User: What is the target, and where does the binder sit?

Expert: It is a nucleoside-triphosphatase from Dielma fastidiosa, possibly a single domain. The site combines hydrophobic strand and helix surfaces with an acidic stretch and two arginines. All structures and effects here come from comparing computer predictions, not from measurements.

User: The target sequence is: MSKHLFLTGEKKVGKSSAIKKFLSIAQQDFSGYQTQPVIINERIRGYALHSFEALDEEENDVIISVRAGVRRNICVEGIFDTIGVKIIQAAVAADAELVIIDELGKLEDNAPDFQAAIKQLLDSNHRVLGVLQKKESKMSALLNERDDCEIIEISEADRDMAVDKISQWYRG

The starting nanobody, numbered sequentially along the chain, is: EVQLVESGGGQVETGGSLRLSCQASGSTFSTFNFAWFRQRPGKEREFVATILRRGGLPTYGSSVKGRFTISRDNAKSTVYLQMNSLKPEDTAVYYCYAVNILQVSWGQGTQVTVSS

Here is the predicted structure of the unmutated complex.
């Protein structure tokens, strides 16, 4: 069994929901981060980086992309190479075996220190459960080059099976 | 609702400097993170710089890093963008952006023109 597992697939197929459901069932300690929508007046205004480990108050939930038109997001550069690195360092130092990385994709192409931090995490004793955007990126190339990372594609048809696959991966 | 008014734009020669200001009103300034974005002629709006509500963690777009400095003065409810070593490709409309848990706002923009 692979050390690390990443879910990939089209948007809105339930990758993050499957991880969330697995975590609610497993009662497992975990660290890492989740990308979350910023919703103001019932509209998505961008996305923020939420760390499961404690950081300085102003450094959690910082916006990493800003909605600037229909389906157009602008990357807020430098957040992954600063706060993102701190999140990964905190996960490496944490007692929890499981680290959640939700998600990796194109935004990190301009974040070399974050990419290096992810490599260090993958080389550590922790097991990573993550989401990888389907679009090709430097992070997808990094993961595909490793022999200890399994990447599984999730479709709408097999969304319920995803939780079972995660459970088998983690316990097996 | 927070209102943002940019000022300090204008025309400057290559190698020159300008300081943009963004005056905020109508809400508590200290609760907002701020950013500057710009739109160059014929291009999409792009990120320039951001600063957190307590002044932490300034970050910059790669094309401006080392030349531009974002800062904030909570006593004056103002965010600044110091632009040094200006180049013709810095010609753009510059927009102030504010966000907190309740609100998001854009300014109307200020024009910066860098001549050869």
């Amino acid at each position: 069994m692979s050390k690390h597992l990443f879910l990939t697939g089209e948007k809105k197929v339930g990758k993050s929901s499957a991880i969330k459901k697995f975590l609610s069932i497993a009662q497992q300690d975990f660290s890492g981060y989740q990308t979350q929508p910023v919703i103001i007046n019932e509209r998505i205004r961008g996305y923020a980086l939420h760390s499961f480990e404690a950081l300085d108050e102003e450094e959690n939930d910082v916006i990493i992309s800003v909605r600037a038109g229909v389906r157009r997001n602008i990357c807020v550069e430098g957040i992954f190479d600063t706060i993102g690195v701190k999140i990964i360092q905190a996960a490496v130092a944490a007692d929890a075996e499981l680290v959640i990385i939700d998600e990796l994709g194109k935004l990190e192409d301009n974040a070399p220190d974050f990419q290096a931090a992810i490599k260090q995490l993958l080389d550590s004793n922790h097991r990573v459960l993550g989401v990888l955007q389907k679009k090709e990126s430097k992070m997808s190339a990094l993961l595909n080059e490793r022999d200890d990372c399994e990447i599984i594609e999730i479709s709408e048809a097999d969304r319920d099976m995803a939780v079972d696959k995660i459970s088998q991966w983690y316990r097996g | 609702e927070v209102q943002l008014v940019e000022s300090g734009g204008g025309q400057v020669e290559t190698g020159g400097s300008l300081r943009l200001s963004c005056q905020a009103s109508g809400s508590t300034f200290s609760t907002f993170n701020f950013a500057w974005f710009r739109q160059r002629p014929g291009k999409e709006r792009e990120f320039v710089a951001t600063i957190l509500r307590r002044g932490g963690l300034p970050t910059y777009g790669s094309s401006v890093k080392g030349r531009f400095t974002i800062s904030r003065d909570n006593a004056k409810s103002t965010v600044y963008l110091q632009m040094n070593s200006l180049k013709p490709e810095d010609t753009a409309v510059y927009y102030c952006y504010a966000v907190n848990i309740l609100q998001v706002s854009w300014g109307q923009g200020t024009q910066v023109t860098v001549s050869s």

The first variant changes G to S at position 55 and L to Y at position 57, both in CDR2. G55 grazes target E58, and L57 rests on target T82 and I83. Does this improve binding, or is it a liability?

Expert: It's a large predicted liability, so the starting design remains the baseline. S55 hydrogen-bonds to target E58, but Y57 only brushes T82, and binder T50, L52 and R54 each lose a contact. The bulky ring may fit poorly against the helix, though either substitution could be responsible.

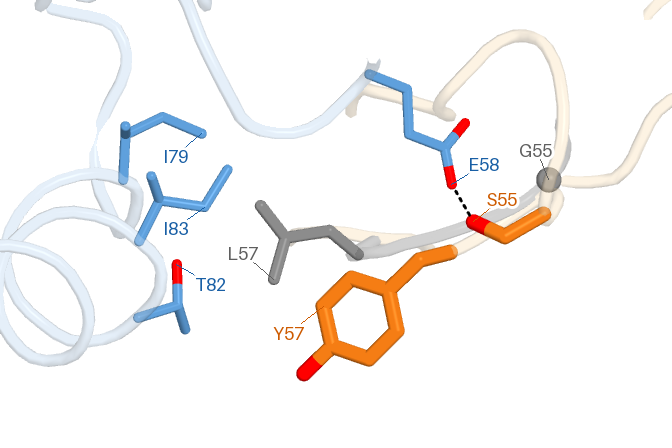
G to S at 55 and L to Y at 57 near target E58, I79, T82 and I83, with old side chains gray, new ones orange and target residues blue. Dashes in these pictures mark polar contacts in a single prediction; the discussion ignores those that don't recur across predictions.

User: Take N to Q at position 33 in CDR1, and G to R at 56. N33 has no lasting contact, and G56 grazes target E58. Before I order this, does it hurt binding?

Expert: No, it's predicted to help, and it becomes the baseline. Q33 lies against target I63 and hydrogen-bonds to its backbone, while R56 forms salt bridges with target D56 and E58. Glutamine's extra reach and arginine's charge are both plausible contributors.

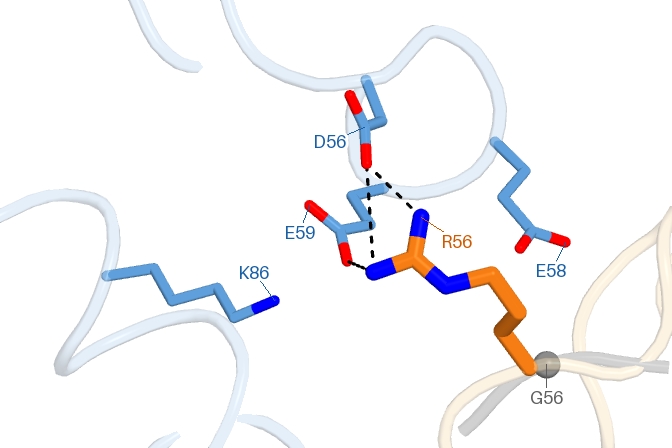
G to R at 56, with target D56, E58, E59 and K86.

User: In CDR3, I101 and L102 only skim target I40. With I to L at 101 and L to S at 102, would the complex be more or less stable?

Expert: More stable in the prediction, so both carry forward. L101 lightly touches target V38 and I40, and S102 still skims I40. These faint contacts don't explain the gain.

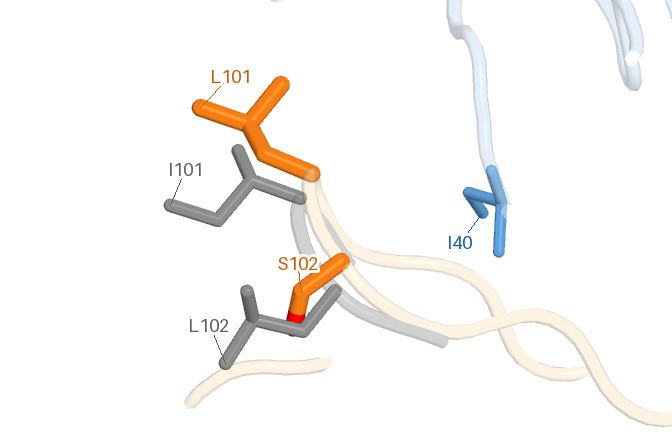
I to L at 101 and L to S at 102, beside target I40.

User: Classify R to S at 54 plus Y to R at 97 as affinity-enhancing, affinity-reducing or neutral. R54 lies against target E58 with a backbone hydrogen bond, and Y97 in CDR3 covers target V66.

Expert: Strongly affinity-reducing, as modelled, so the baseline stays. S54 loses the hydrogen bond, R97 hardly reaches target V66, I74 and V76, and framework contacts with target V66, R72 and I74 drop away. A charge probably suits that hydrophobic patch poorly, though the substitutions aren't separated.

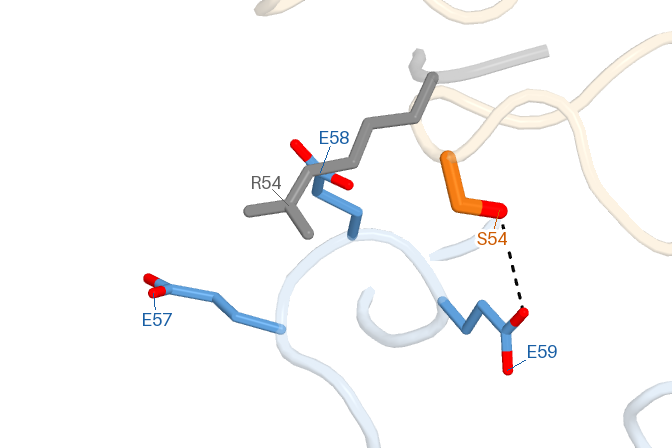
R to S at 54, with target E57, E58 and E59.

User: R53 hydrogen-bonds to the target backbone at E57, E58 and N60, and L57 touches target E59 and I83. Claim: R to Y at 53 with L to I at 57 binds about as well as the baseline. True or false?

Expert: True, by the prediction, and the baseline stands. Y53 rests on target E58 and hydrogen-bonds to the D61 backbone, I57 adds target T82, and binder R54 gains a salt bridge with E58. The new contacts seem to offset those lost.

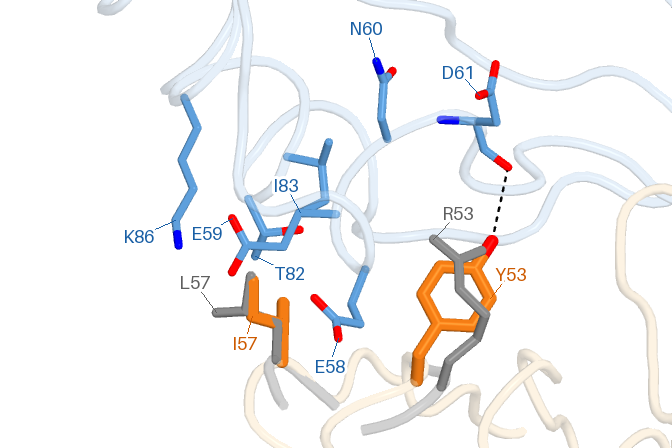
R to Y at 53 and L to I at 57, with target E58 through D61, T82, I83 and K86.

User: Now R to S at 54, L to F at 57, Y to H at 97 and N to Y at 100. The old residues touch target E58, E59 and I83, V66, and faintly V38 and I40, respectively. Improvement or liability?

Expert: A predicted liability, so none is kept. S54 hydrogen-bonds to target E59, F57 adds K86, H97 stays on V66 and Y100 has no stable partner. Binder L52, R53 and R56 each lose a contact with target E58, which may explain the decline.

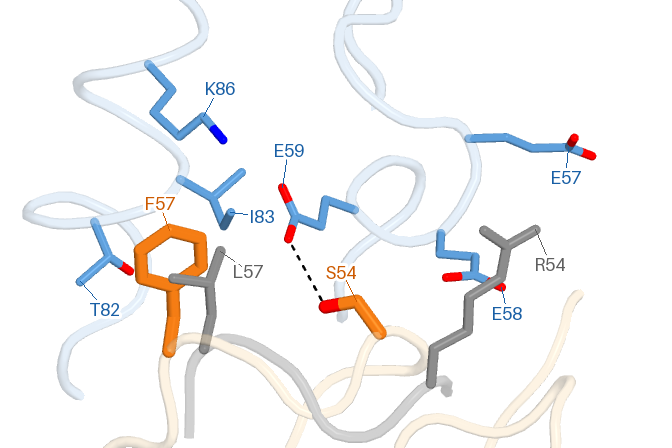
R to S at 54 and L to F at 57, with target E57, E58, E59, T82, I83 and K86.

User: L52 in CDR2 sits against target E58 and V62, and Y97 against V66. Do L to E at 52 and Y to L at 97 hurt binding?

Expert: Yes, predicted binding suffers badly, and the baseline holds. E52 just grazes target E58, which likely repels it. L97 keeps target V66, but binder F37 loses it. Every replacement of Y97 has accompanied a decline, although never alone.

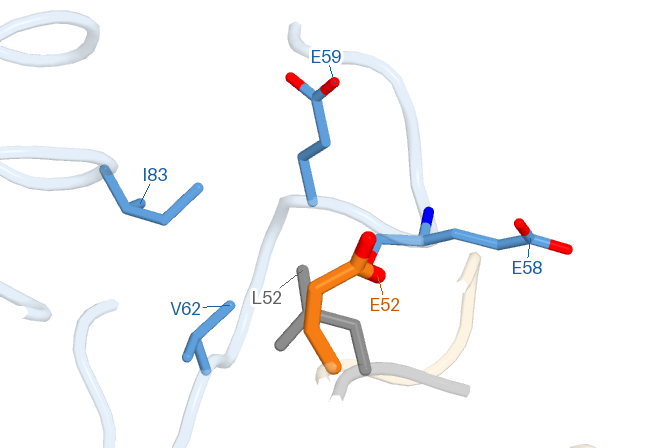
L to E at 52, with target E58, E59, V62 and I83.

User: Consider R to K at both 53 and 54, P to A at 58 and V to E at 104. Both arginines engage target E58, and R53 also the nearby backbone. P58 has no regular partner, and V104 in CDR3 touches target I40 and R45. Is the complex more or less stable?

Expert: More stable, as computed, making this the baseline. Both lysines form salt bridges with target E57, and E104 adds one to target R45 while keeping its packing. A58 stays out of contact, while binder G55 and R56 gain backbone hydrogen bonds to target E58. Better charge pairing is a likely reason, but no single substitution can be credited.

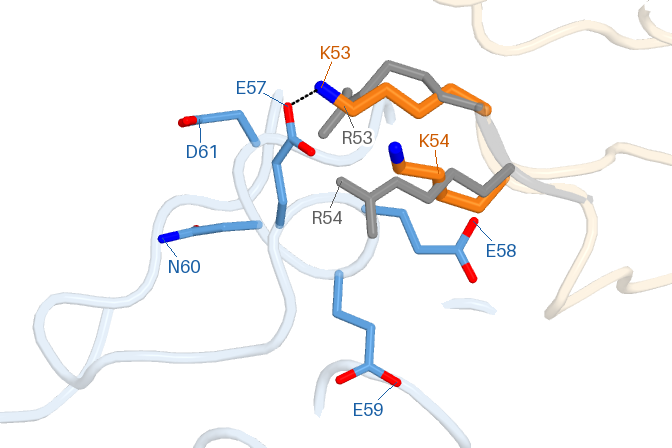
R to K at 53 and 54, with target E57 through D61.

User: Classify Q to L at 33, T to P at 50, R to L at 56 and Q to E at 103. Q33 holds target I63, T50 touches V76, R56 engages D56 and E58, and Q103 skims I40.

Expert: Sharply affinity-reducing in the model, so they're dropped. L33 shifts to target V76, P50 and L56 lose steady contact, and E103 still skims I40. Framework contacts with target V66 and R72 also go. Leucine can't make glutamine's hydrogen bond, and proline may distort the binder's strand.

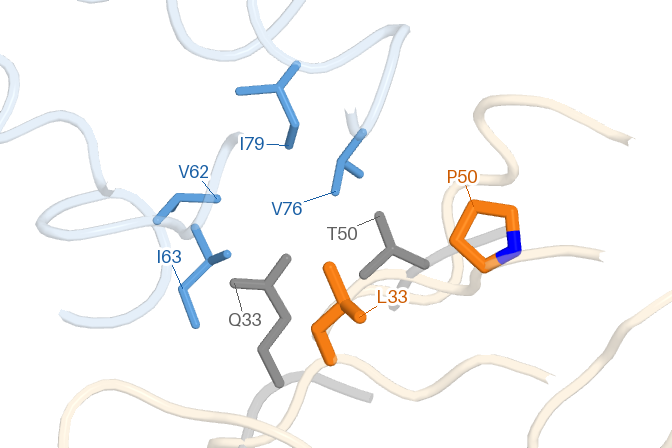
Q to L at 33 and T to P at 50, with target V62, I63, V76 and I79.

User: L57 rests on target T82 and I83, and V99 in CDR3 on I63. Claim: L to I at 57 with V to I at 99 binds like the baseline.

Expert: True, they're predicted to be about equal, and the baseline stays. I57 moves to target E59 and I99 keeps I63, while binder W106 loses target V66. Similar aliphatic side chains appear tolerated at both positions.

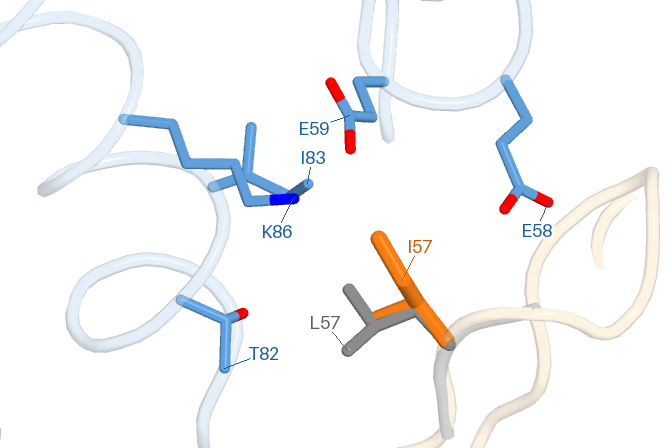
L to I at 57, with target E58, E59, T82, I83 and K86.

User: What about T to D at 28, V to I at 99, S to R at 102 and Q to E at 103? T28 has no steady partner, V99 touches target I63, and the other two skim I40. Improvement or liability?

Expert: Neither; it's computed to be neutral and isn't adopted. I99 adds target I40, D28 stays out of contact, and R102 and E103 remain peripheral, probably too distant for their charges to matter.

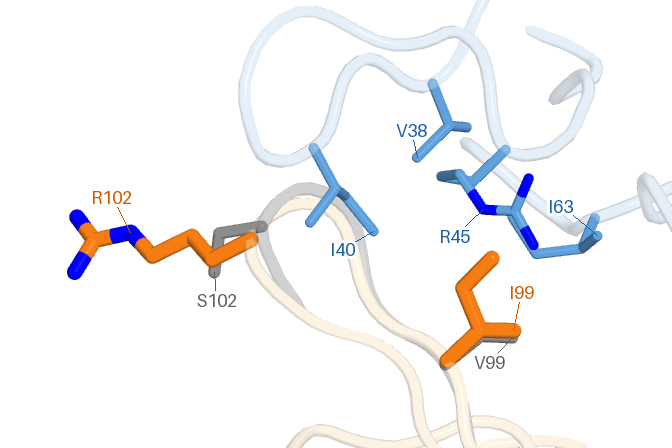
V to I at 99 and S to R at 102, with target V38, I40, R45 and I63.

User: Q33 hydrogen-bonds to the target I63 backbone, and R56 engages target D56 and E58. Do Q to E at 33 and R to T at 56 hurt binding?

Expert: No, the prediction is essentially neutral, leaving the baseline in place. E33 retains the hydrogen bond and adds target V62, while T56 hydrogen-bonds to E58. Binder K53 and position 56 lose their salt bridges, so those seem dispensable here.

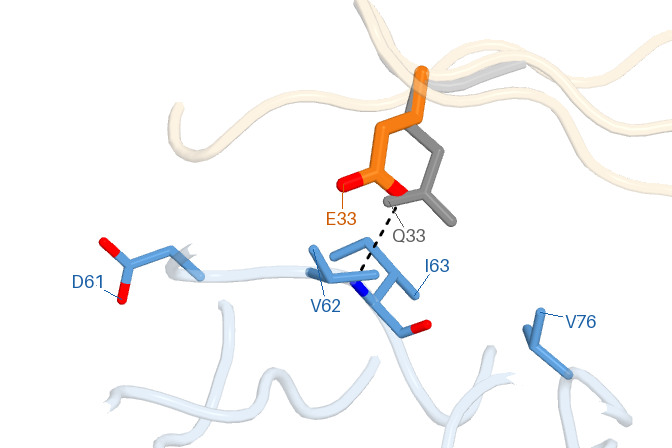
Q to E at 33, with target D61, V62, I63 and V76.

User: With only V to I at 99 and S to R at 102, is the complex more or less stable? V99 touches target I63, and S102 skims I40.

Expert: About equally stable, as modelled, so the baseline stands. Both new residues keep the same partners. Comparison with the earlier four-substitution variant suggests that D28 and E103 together made little difference.

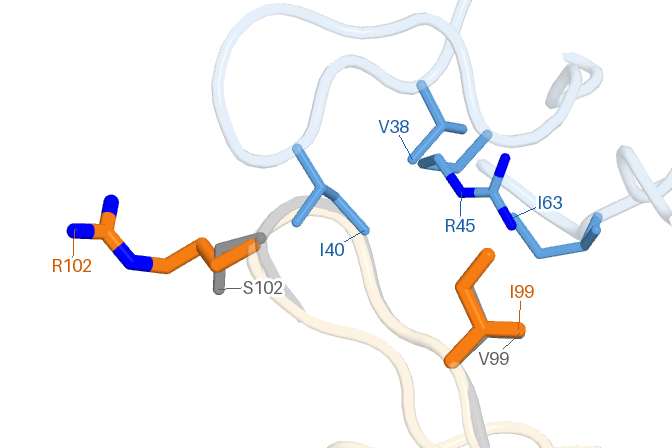
V to I at 99 and S to R at 102, beside target V38, I40, R45 and I63.

User: Classify Q to I at 33 with T to L at 59. Q33 and T59 hydrogen-bond to the target backbone at I63 and E77 respectively, and T59 also touches G78.

Expert: Predicted to be strongly affinity-reducing, so neither is kept. I33 only brushes target V62 and I63, and L59 lies on G78 and I79. Both hydrogen bonds disappear, and hydrophobic contact apparently can't replace them.

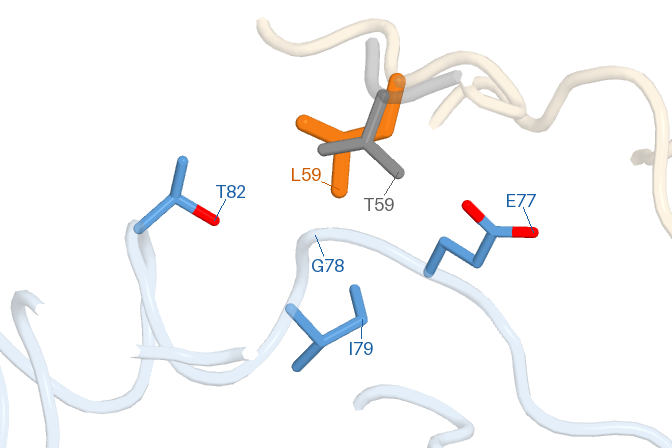
T to L at 59, with target E77, G78, I79 and T82.

User: K54 pairs with target E57, R56 with D56, and both contact E58. Claim: K to R at 54 with R to G at 56 matches the baseline.

Expert: True in the prediction, and the baseline stays. G56 loses contact, but R54 bridges to target E57 and E58, perhaps compensating. This also hints that Q33 mattered in the earlier gain it shared with R56.

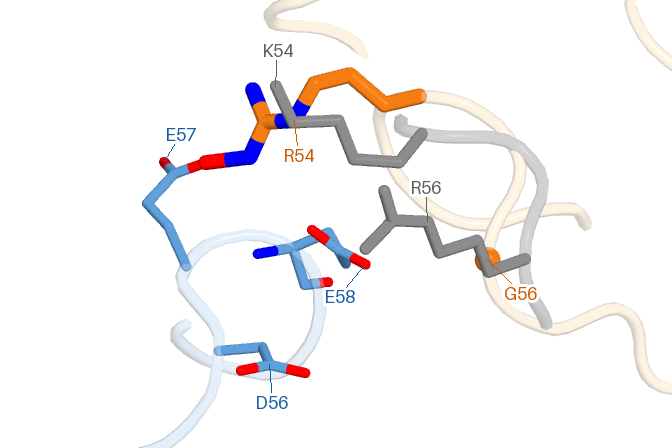
K to R at 54 and R to G at 56, with target D56, E57 and E58.

User: R56 engages target D56 and E58, and S102 skims I40. Is R to K at 56 with S to R at 102 an improvement or a liability?

Expert: Neither; predicted binding is about the same, so it isn't adopted. K56 keeps target E58 but gives up D56, and R102 stays marginal. Again, the D56 salt bridge looks optional.

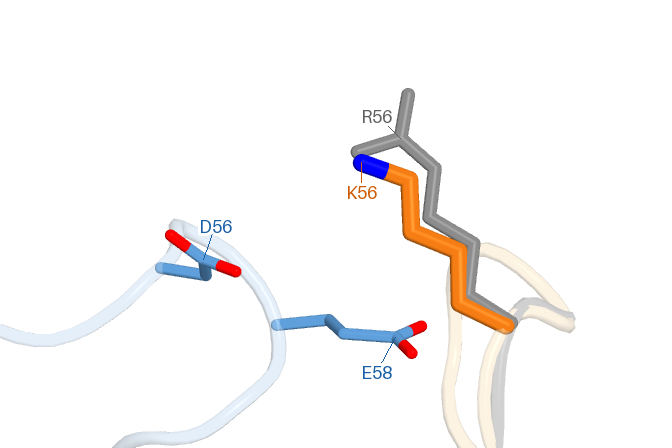
R to K at 56, with target D56 and E58.

User: L52 sits against target E58, V62 and I83, and R56 against D56 and E58. Do L to K at 52 and R to K at 56 hurt binding?

Expert: Yes, predicted binding suffers, and the baseline holds. K52 forms a salt bridge with target E58 and still touches V62 and I83, but K56 only grazes E57, and binder K53 loses its hold on E57 and E58. Since K56 was tolerated before, K52 is the likelier cause, perhaps by disturbing its neighbors.

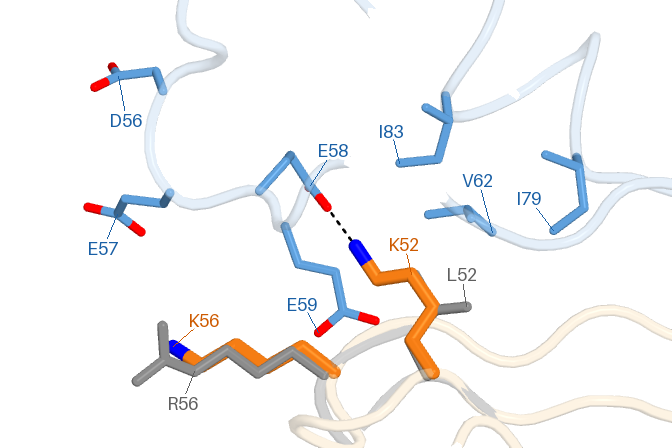
L to K at 52 and R to K at 56, with target D56 through E59, V62, I79 and I83.

User: Which design is best overall, and what does this target want?

Expert: The best combines Q33, K53, K54, R56, A58, L101, S102 and E104. It is predicted to bind far better than the start, with a confidently modelled interface: EVQLVESGGGQVETGGSLRLSCQASGSTFSTFQFAWFRQRPGKEREFVATILKKGRLATYGSSVKGRFTISRDNAKSTVYLQMNSLKPEDTAVYYCYAVNLSQESWGQGTQVTVSS

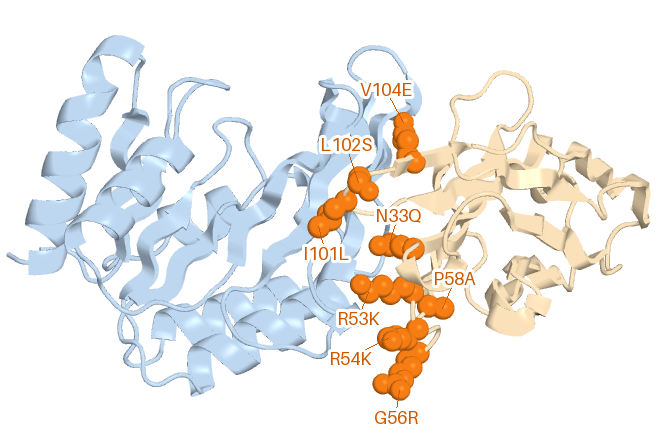
The final complex, with the target pale blue, the binder pale orange and side chains that differ from the start as orange spheres.

The predictions favor aromatic binder residues F37, F47, Y97 and W106 over the target's hydrophobic V66, I74 and V76, with aliphatic side chains at binder positions 52, 57 and 99. They favor Q or E at 33 and T at 59, hydrogen-bonding to the target backbone. A basic residue at 54 suits target E57 and E58, while binder E44 and E104 complement target R72 and R45. Binder positions 53, 56 and 102 allow more variety.

The changes to avoid, inferred mostly from combined substitutions, are a charge at 52, serine at 54, an aromatic at 57, hydrophobic residues at 33 or 59, proline at 50 and replacement of Y97.